# Designing a nanobody against a Panagrolaimus BTB domain-containing protein

The surface this nanobody covers is a patch of helices and loops on a BTB domain-containing protein from Panagrolaimus, mixing acidic, polar and hydrophobic side chains. All structures and outcomes here are computed, and none rests on a binding measurement.

Target sequence: MGSGMKEAVENRIYIDDFTFEAVKLVIEYLYERNIRNKINEENAYELLHFADKYDVRGLKHVLQDVLMQKITVPNVCMFANMSITSNAHELRECCICFLLKCVGKSVIADVQALDDEISCEVGRRSLL

Starting nanobody: QVQLVESGGGSAQPGGSLRLSCAVSGSGFIIYAMGWFRQAPGKQRELVARISVGDGSTNYADSVKGRFTISRDNGWNTVYLQSNSLKPEDSAVYYCNVKAYGSRGPRKYDYWGQGTQVTVSS

Predicted complex (target, then binder):
Amino acid sequence: MGSGMKEAVENRIYIDDFTFEAVKLVIEYLYERNIRNKINEENAYELLHFADKYDVRGLKHVLQDVLMQKITVPNVCMFANMSITSNAHELRECCICFLLKCVGKSVIADVQALDDEISCEVGRRSLL
Amino acid sequence: QVQLVESGGGSAQPGGSLRLSCAVSGSGFIIYAMGWFRQAPGKQRELVARISVGDGSTNYADSVKGRFTISRDNGWNTVYLQSNSLKPEDSAVYYCNVKAYGSRGPRKYDYWGQGTQVTVSS
Repeated sequence: MGSGMKEAVENRIYIDDFTFEAVKLVIEYLYERNIRNKINEENAYELLHFADKYDVRGLKHVLQDVLMQKITVPNVCMFANMSITSNAHELRECCICFLLKCVGKSVIADVQALDDEISCEVGRRSLL
Repeated sequence: QVQLVESGGGSAQPGGSLRLSCAVSGSGFIIYAMGWFRQAPGKQRELVARISVGDGSTNYADSVKGRFTISRDNGWNTVYLQSNSLKPEDSAVYYCNVKAYGSRGPRKYDYWGQGTQVTVSS
């Protein structure tokens, strides 16, 4: 990540509608600090959205890596929805695979709020 | 729309216990955190306890550590605050708080209950 990207991100902070806490983490990432232990359910969606909007591909990969290790029955629908809106394709696939393993075994929180695309794909794969 | 209904408040003796409950209903949201705040007369609202949905991690105010326990049901419909060893300084209006995402996009929402009074006699 070059210095031009860091400067561009910092300039966009003063214009864009991202929280200070999210932007602080992005800056820490761009300055090559380890942010993995700071990624959580409260900040992940905004960070993924930032990484997608500004095409920060390294950050998007780190976020997906962290989130895929944190998938649980309580959060899988949340992570699945994040993956669709932020074009996080690796996380999307992992969430679908997790949901398929839950079919008939676990009560899934928030299933009624699950993105229709994900619901349809889980349904389709469960019949194969 | 999201609705939060607190219950379990009331009066207690010092050293007593109360169990607060907050029932969450509605659609179009995905909860990522739940918690309890409190506000005594003339003071700012302060965090009492918070629980994260995904990993179940908790955070407590120093003043209640070891005495209060936050928990939730498996469906995330209800969050509880078990308040033990109550002291007069715990007297306050207790508010349920839910932090959620909408069904799409990263926008965050805070939802608050109307509050339930806890009064610990001196």

Numbering is sequential along each chain and follows no antibody scheme. Every mutation is in the binder and is made on the working design, the best so far.

## I30L and V53S

In CDR1, I30 packs against target M78, D110 and A113, while V53 in CDR2 rests on target P74. What do leucine and serine do here?

Prediction: The pair ranks higher and becomes the working design. L30 contacts target C77, M78, N81 and A113, S53 hydrogen-bonds to target E41, and binder I31 gains a backbone hydrogen bond to target D110. Either mutation could be responsible.

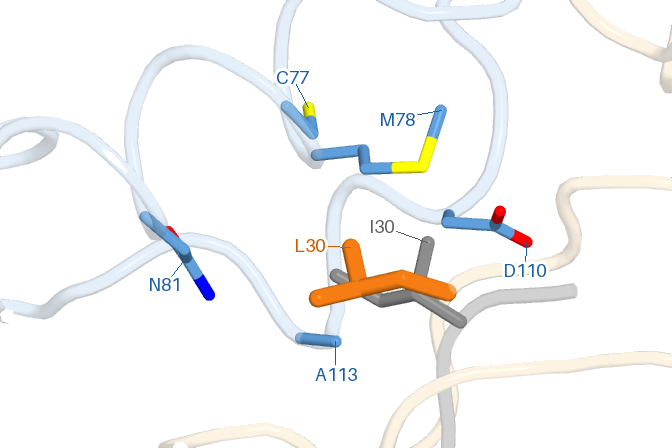
I30L near target C77, M78, N81, D110 and A113, with the old side chain gray, the new one orange and target residues blue. These views use one predicted model apiece and draw its polar contacts as dashes; only those that persist from model to model count as bonds in the text.

## G28Y and I31S

G28 in CDR1 grazes target A113, and I31 has its backbone bond to target D110. How do tyrosine and serine compare?

Prediction: The design ranks about level, and neither mutation is kept. Y28 only brushes target Q112 and A113. S31 adds a hydrogen bond to D110, without evident net benefit.

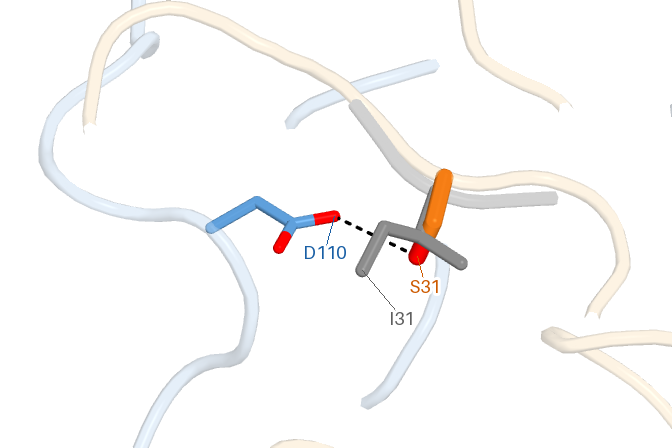
I31S beside target D110.

## G105F

The backbone of G105 in CDR3 hydrogen-bonds to target Y45. What happens with phenylalanine?

Prediction: It ranks far lower. F105 scarcely reaches Y45, and both this backbone bond and that of binder I31 disappear. The loop may need glycine's small size or backbone freedom.

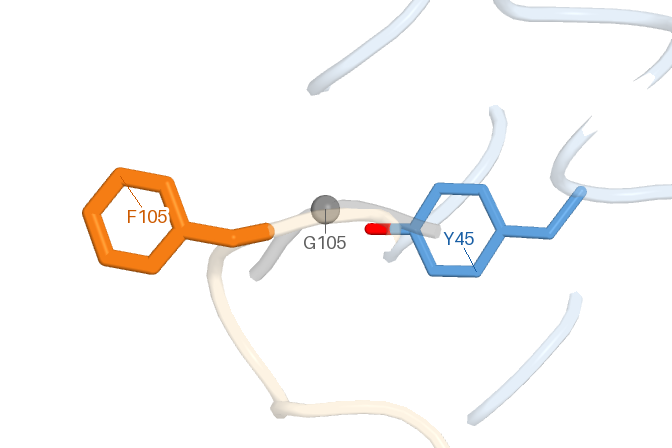
G105F beside target Y45.

## Y101F

Y101 in CDR3 hydrogen-bonds to the backbone of target E41 and E42 and packs against Y45, M78 and M82. Does removing its hydroxyl matter?

Prediction: The mutation is predicted to impair binding greatly. F101 still meets Y45 and M78 but loses M82 and the hydrogen bonds, and binder I31 loses its bond too. The hydroxyl probably anchors the ring.

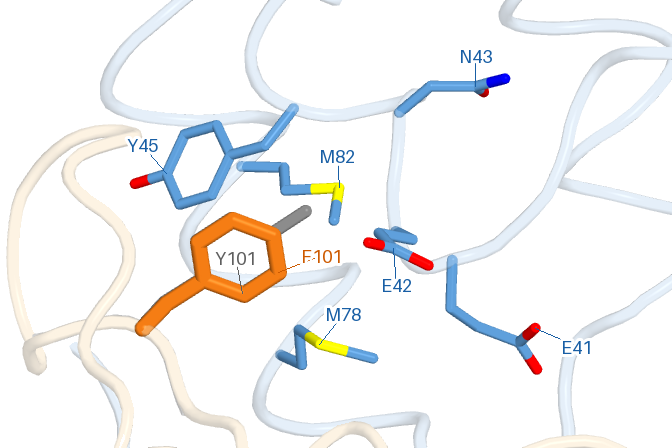
Y101F among target E41, E42, N43, Y45, M78 and M82.

## F29M and L30E

F29 in CDR1 skims target D110 and A113, while L30 lies against C77, M78, N81 and A113. How do methionine and glutamate fare?

Prediction: The design is far inferior by the score, with no reliable placement on the target. A charge on this largely nonpolar patch is a plausible cause, though F29M may contribute.

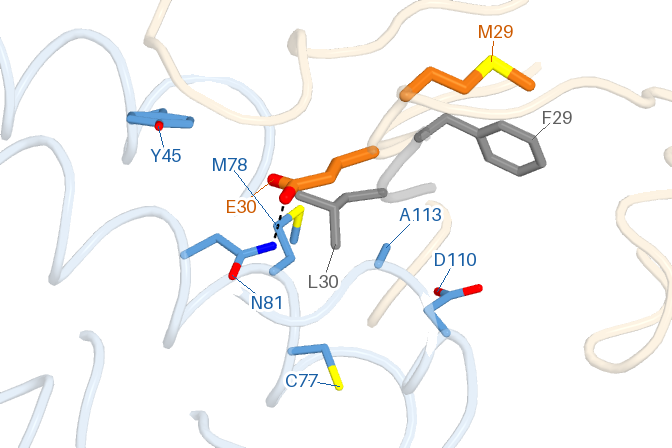
L30E and F29M with target Y45, C77, M78, N81, D110 and A113.

## L30F

What if L30, on that same patch around target M78, becomes phenylalanine?

Prediction: It ranks lower. F30 keeps leucine's partners and adds target D110, but binder I31 loses its backbone bond to that residue. The larger ring may nudge CDR1 out of position.

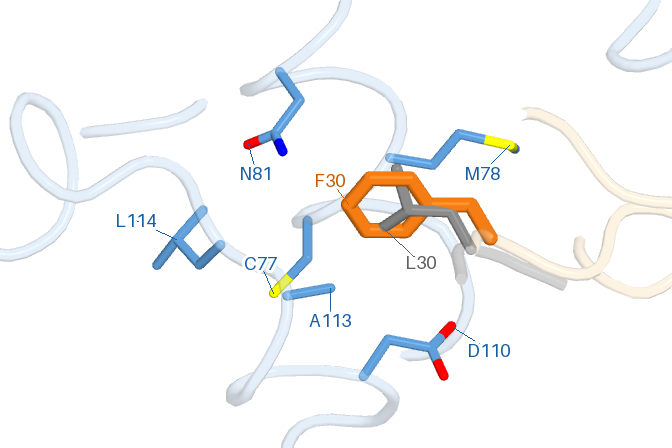
L30F among target C77, M78, N81, D110, A113 and L114.

## G105A

How does G105, with its backbone bond to target Y45, respond to gaining a methyl group?

Prediction: Alanine is predicted to impair binding. The bond survives, so the contacts do not explain the decline. A backbone shape that prefers glycine is one possibility.

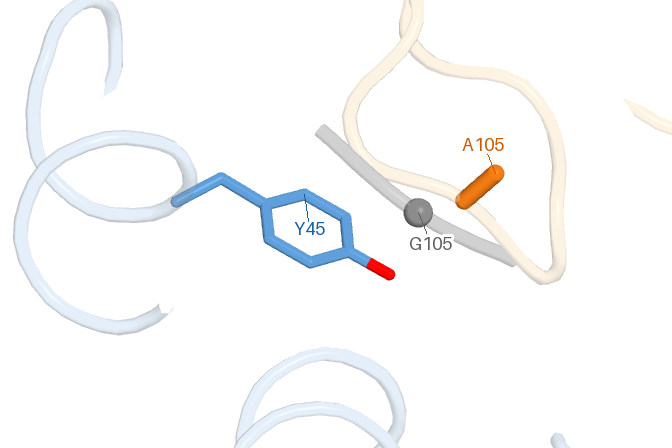
G105A beside target Y45.

## G105W

And what if tryptophan replaces this glycine next to target Y45?

Prediction: The design ranks lower. W105 packs against target H49 but gives up the Y45 bond. Since phenylalanine fares worse than this larger residue, bulk alone cannot explain the preference for glycine.

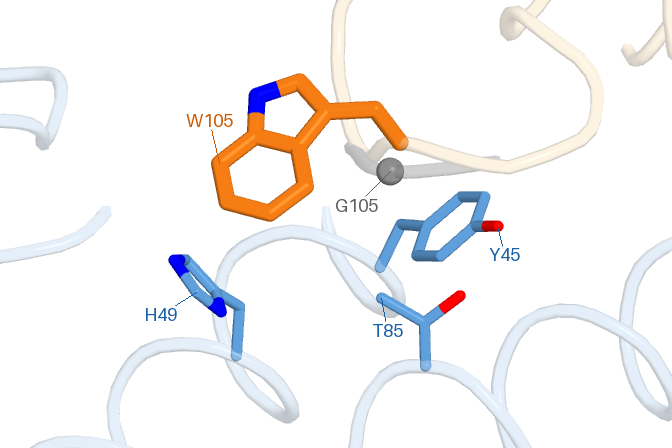
G105W near target Y45, H49 and T85.

## Y32D

Y32 in CDR1 leans on target E42 and M78. What does aspartate do there?

Prediction: It ranks far lower, and the complex cannot be modelled with confidence. Losing the ring's packing is a likely cause, perhaps compounded by a negative charge near E42.

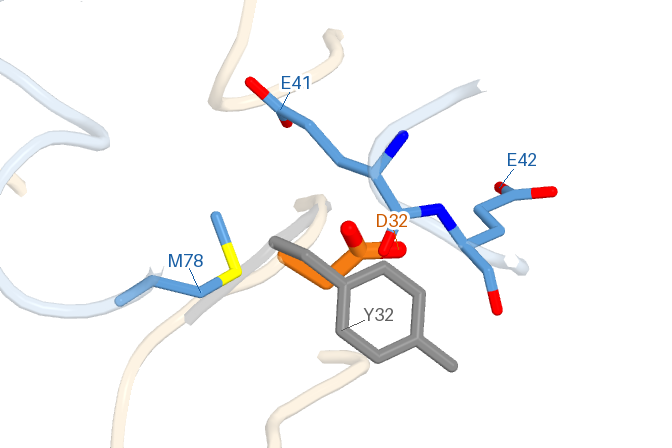
Y32D laid onto the earlier design's pose, with target E41, E42 and M78.

## S27G

S27 in CDR1 makes only glancing contact with target Q112. What follows from removing its side chain?

Prediction: Glycine is predicted to improve binding and joins the working design. The contact with Q112 stays marginal and does not explain the gain, though the loop may settle more easily.

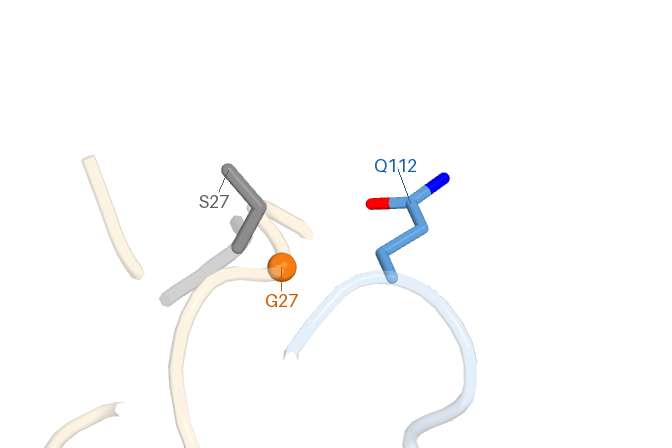
S27G beside target Q112.

## G28N and R104M

G28 grazes target A113. R104 in CDR3, which forms a salt bridge with target D115 in the starting model, now only brushes Y45. How do asparagine and methionine compare?

Prediction: Together they are far inferior by the score. N28 packs against A113, and M104 lightly touches Y45 and T85. Losing a positive charge near an acidic surface may matter, but neither mutation is tested alone.

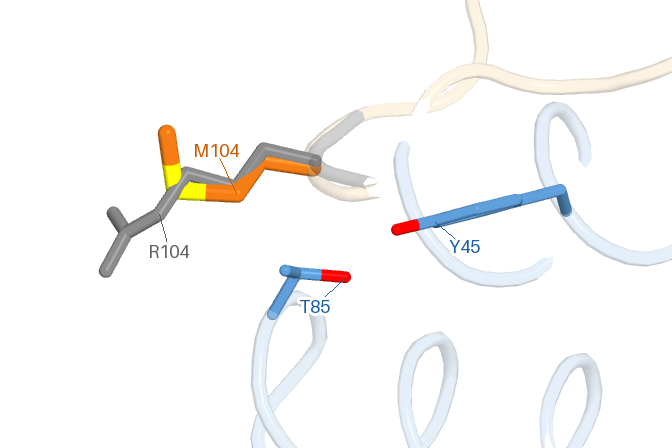
R104M near target Y45 and T85.

## S53D

In the current model, S53 sits loosely among target E41, T72, P74, N75 and M78. What does a carboxylate do here?

Prediction: The design ranks far lower. D53 lies close to E41, and the two negative charges probably repel. Binder framework residue W76 also loses its packing against target A109.

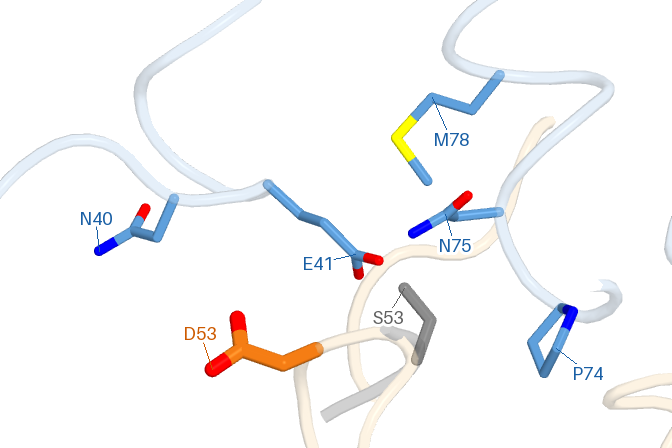
S53D among target N40, E41, P74, N75 and M78.

## Y32S

What if Y32, resting on target E42 and M78, becomes a small, neutral serine?

Prediction: This is predicted to impair binding severely and yields no dependable pose. Serine and aspartate both fare badly, which suggests that losing the ring matters regardless of charge.

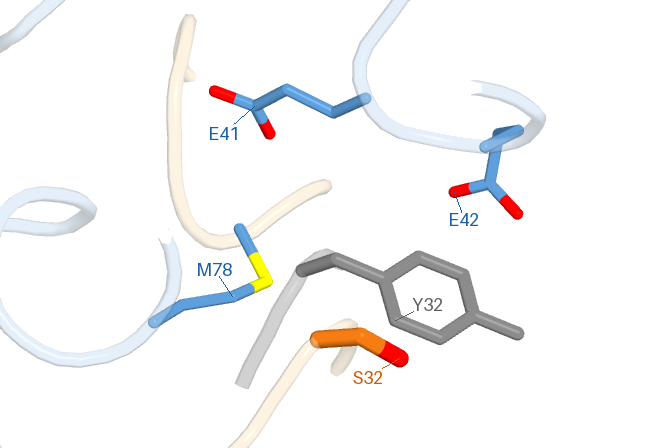
Y32S with target E41, E42 and M78.

## G54F

G54 in CDR2 makes a backbone hydrogen bond to target E41. How does phenylalanine compare?

Prediction: It is superior by the score and enters the working design. F54 nestles among target I39, N40, E41, A44, L67, K70 and F79, and its backbone bonds to N75. Binder R50 gains a salt bridge and S52 a hydrogen bond to E41, while Y101 loses its bond to E42. The ring probably fills a partly hydrophobic pocket that glycine leaves empty.

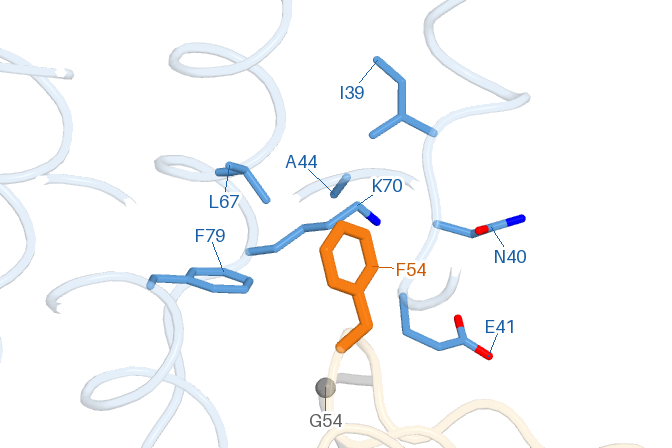
G54F among target I39, N40, E41, A44, L67, K70 and F79.

## F54A and S103D

F54 occupies that pocket, and S103 in CDR3 has a backbone hydrogen bond to target N81. What do alanine and aspartate do?

Prediction: The pair ranks far lower, and the binder shifts. A54 packs only against target E41, with a backbone bond to T72, while D103 loses the N81 bond. Emptying the pocket probably hurts, but the two effects cannot be separated.

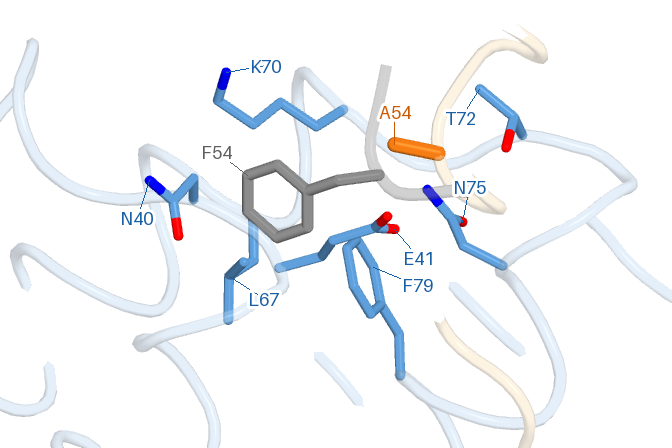
F54A among target N40, E41, L67, K70, T72, N75 and F79.

## F29Y and S53G

F29 skims target D110 and A113, and the backbone of S53 now bonds to target N75. How do tyrosine and glycine fare?

Prediction: The design is far inferior by the score. Y29 remains peripheral and G53 loses the N75 bond. Binder F54 loses contact with target K70, and binder W76 with target V73 and P74. Glycine may loosen CDR2, though F29Y could share the blame.

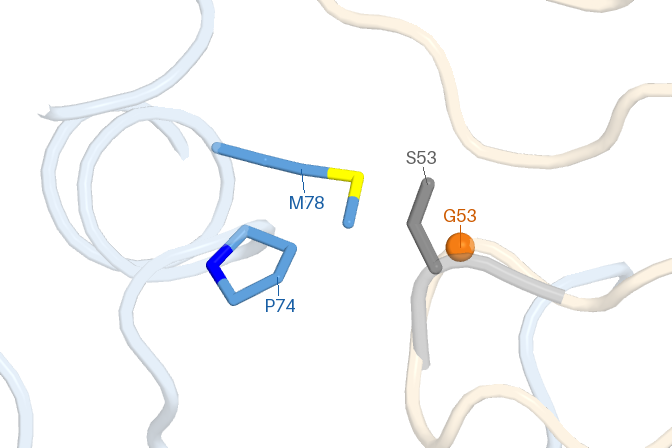
S53G near target P74 and M78.

## The resulting design

The best design carries S27G, I30L, V53S and G54F. It ranks far higher than the start, and its interface is modelled with confidence.

Final nanobody: QVQLVESGGGSAQPGGSLRLSCAVSGGGFLIYAMGWFRQAPGKQRELVARISSFDGSTNYADSVKGRFTISRDNGWNTVYLQSNSLKPEDSAVYYCNVKAYGSRGPRKYDYWGQGTQVTVSS

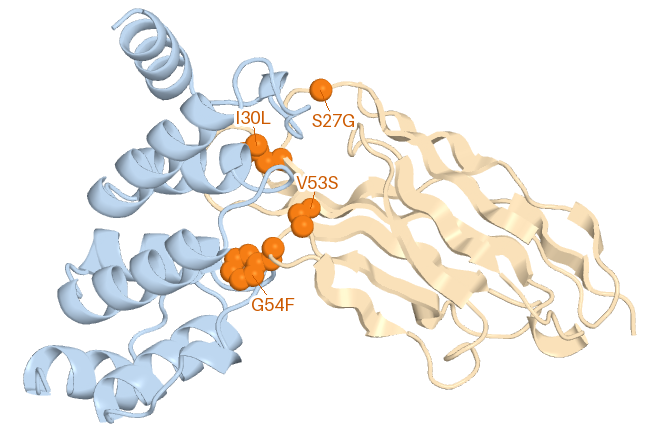
The whole final complex, with the target pale blue, the binder pale orange and side chains that differ from the start as orange spheres.

## What this target wants from a binder

The predictions favor hydrophobic packing framed by hydrogen bonds. Binder F54 fills the pocket lined by target I39, A44, L67 and F79, while L30, Y32 and Y101 gather around target M78. Leucine suits position 30 better than phenylalanine, position 32 appears to need its ring, and position 101 needs tyrosine's hydroxyl.

Near acidic target E41 and E42, the favored model places positive binder residues R50 and K108 and neutral S52 and S53. Glycine is preferred at binder position 105, beside target Y45, and over serine at 27.

The predictions argue against aspartate at 53, small polar residues at 32 and each side chain tried at 105. They also disfavor designs containing L30E, S53G, F54A, S103D or R104M, although each of these appears only alongside another mutation.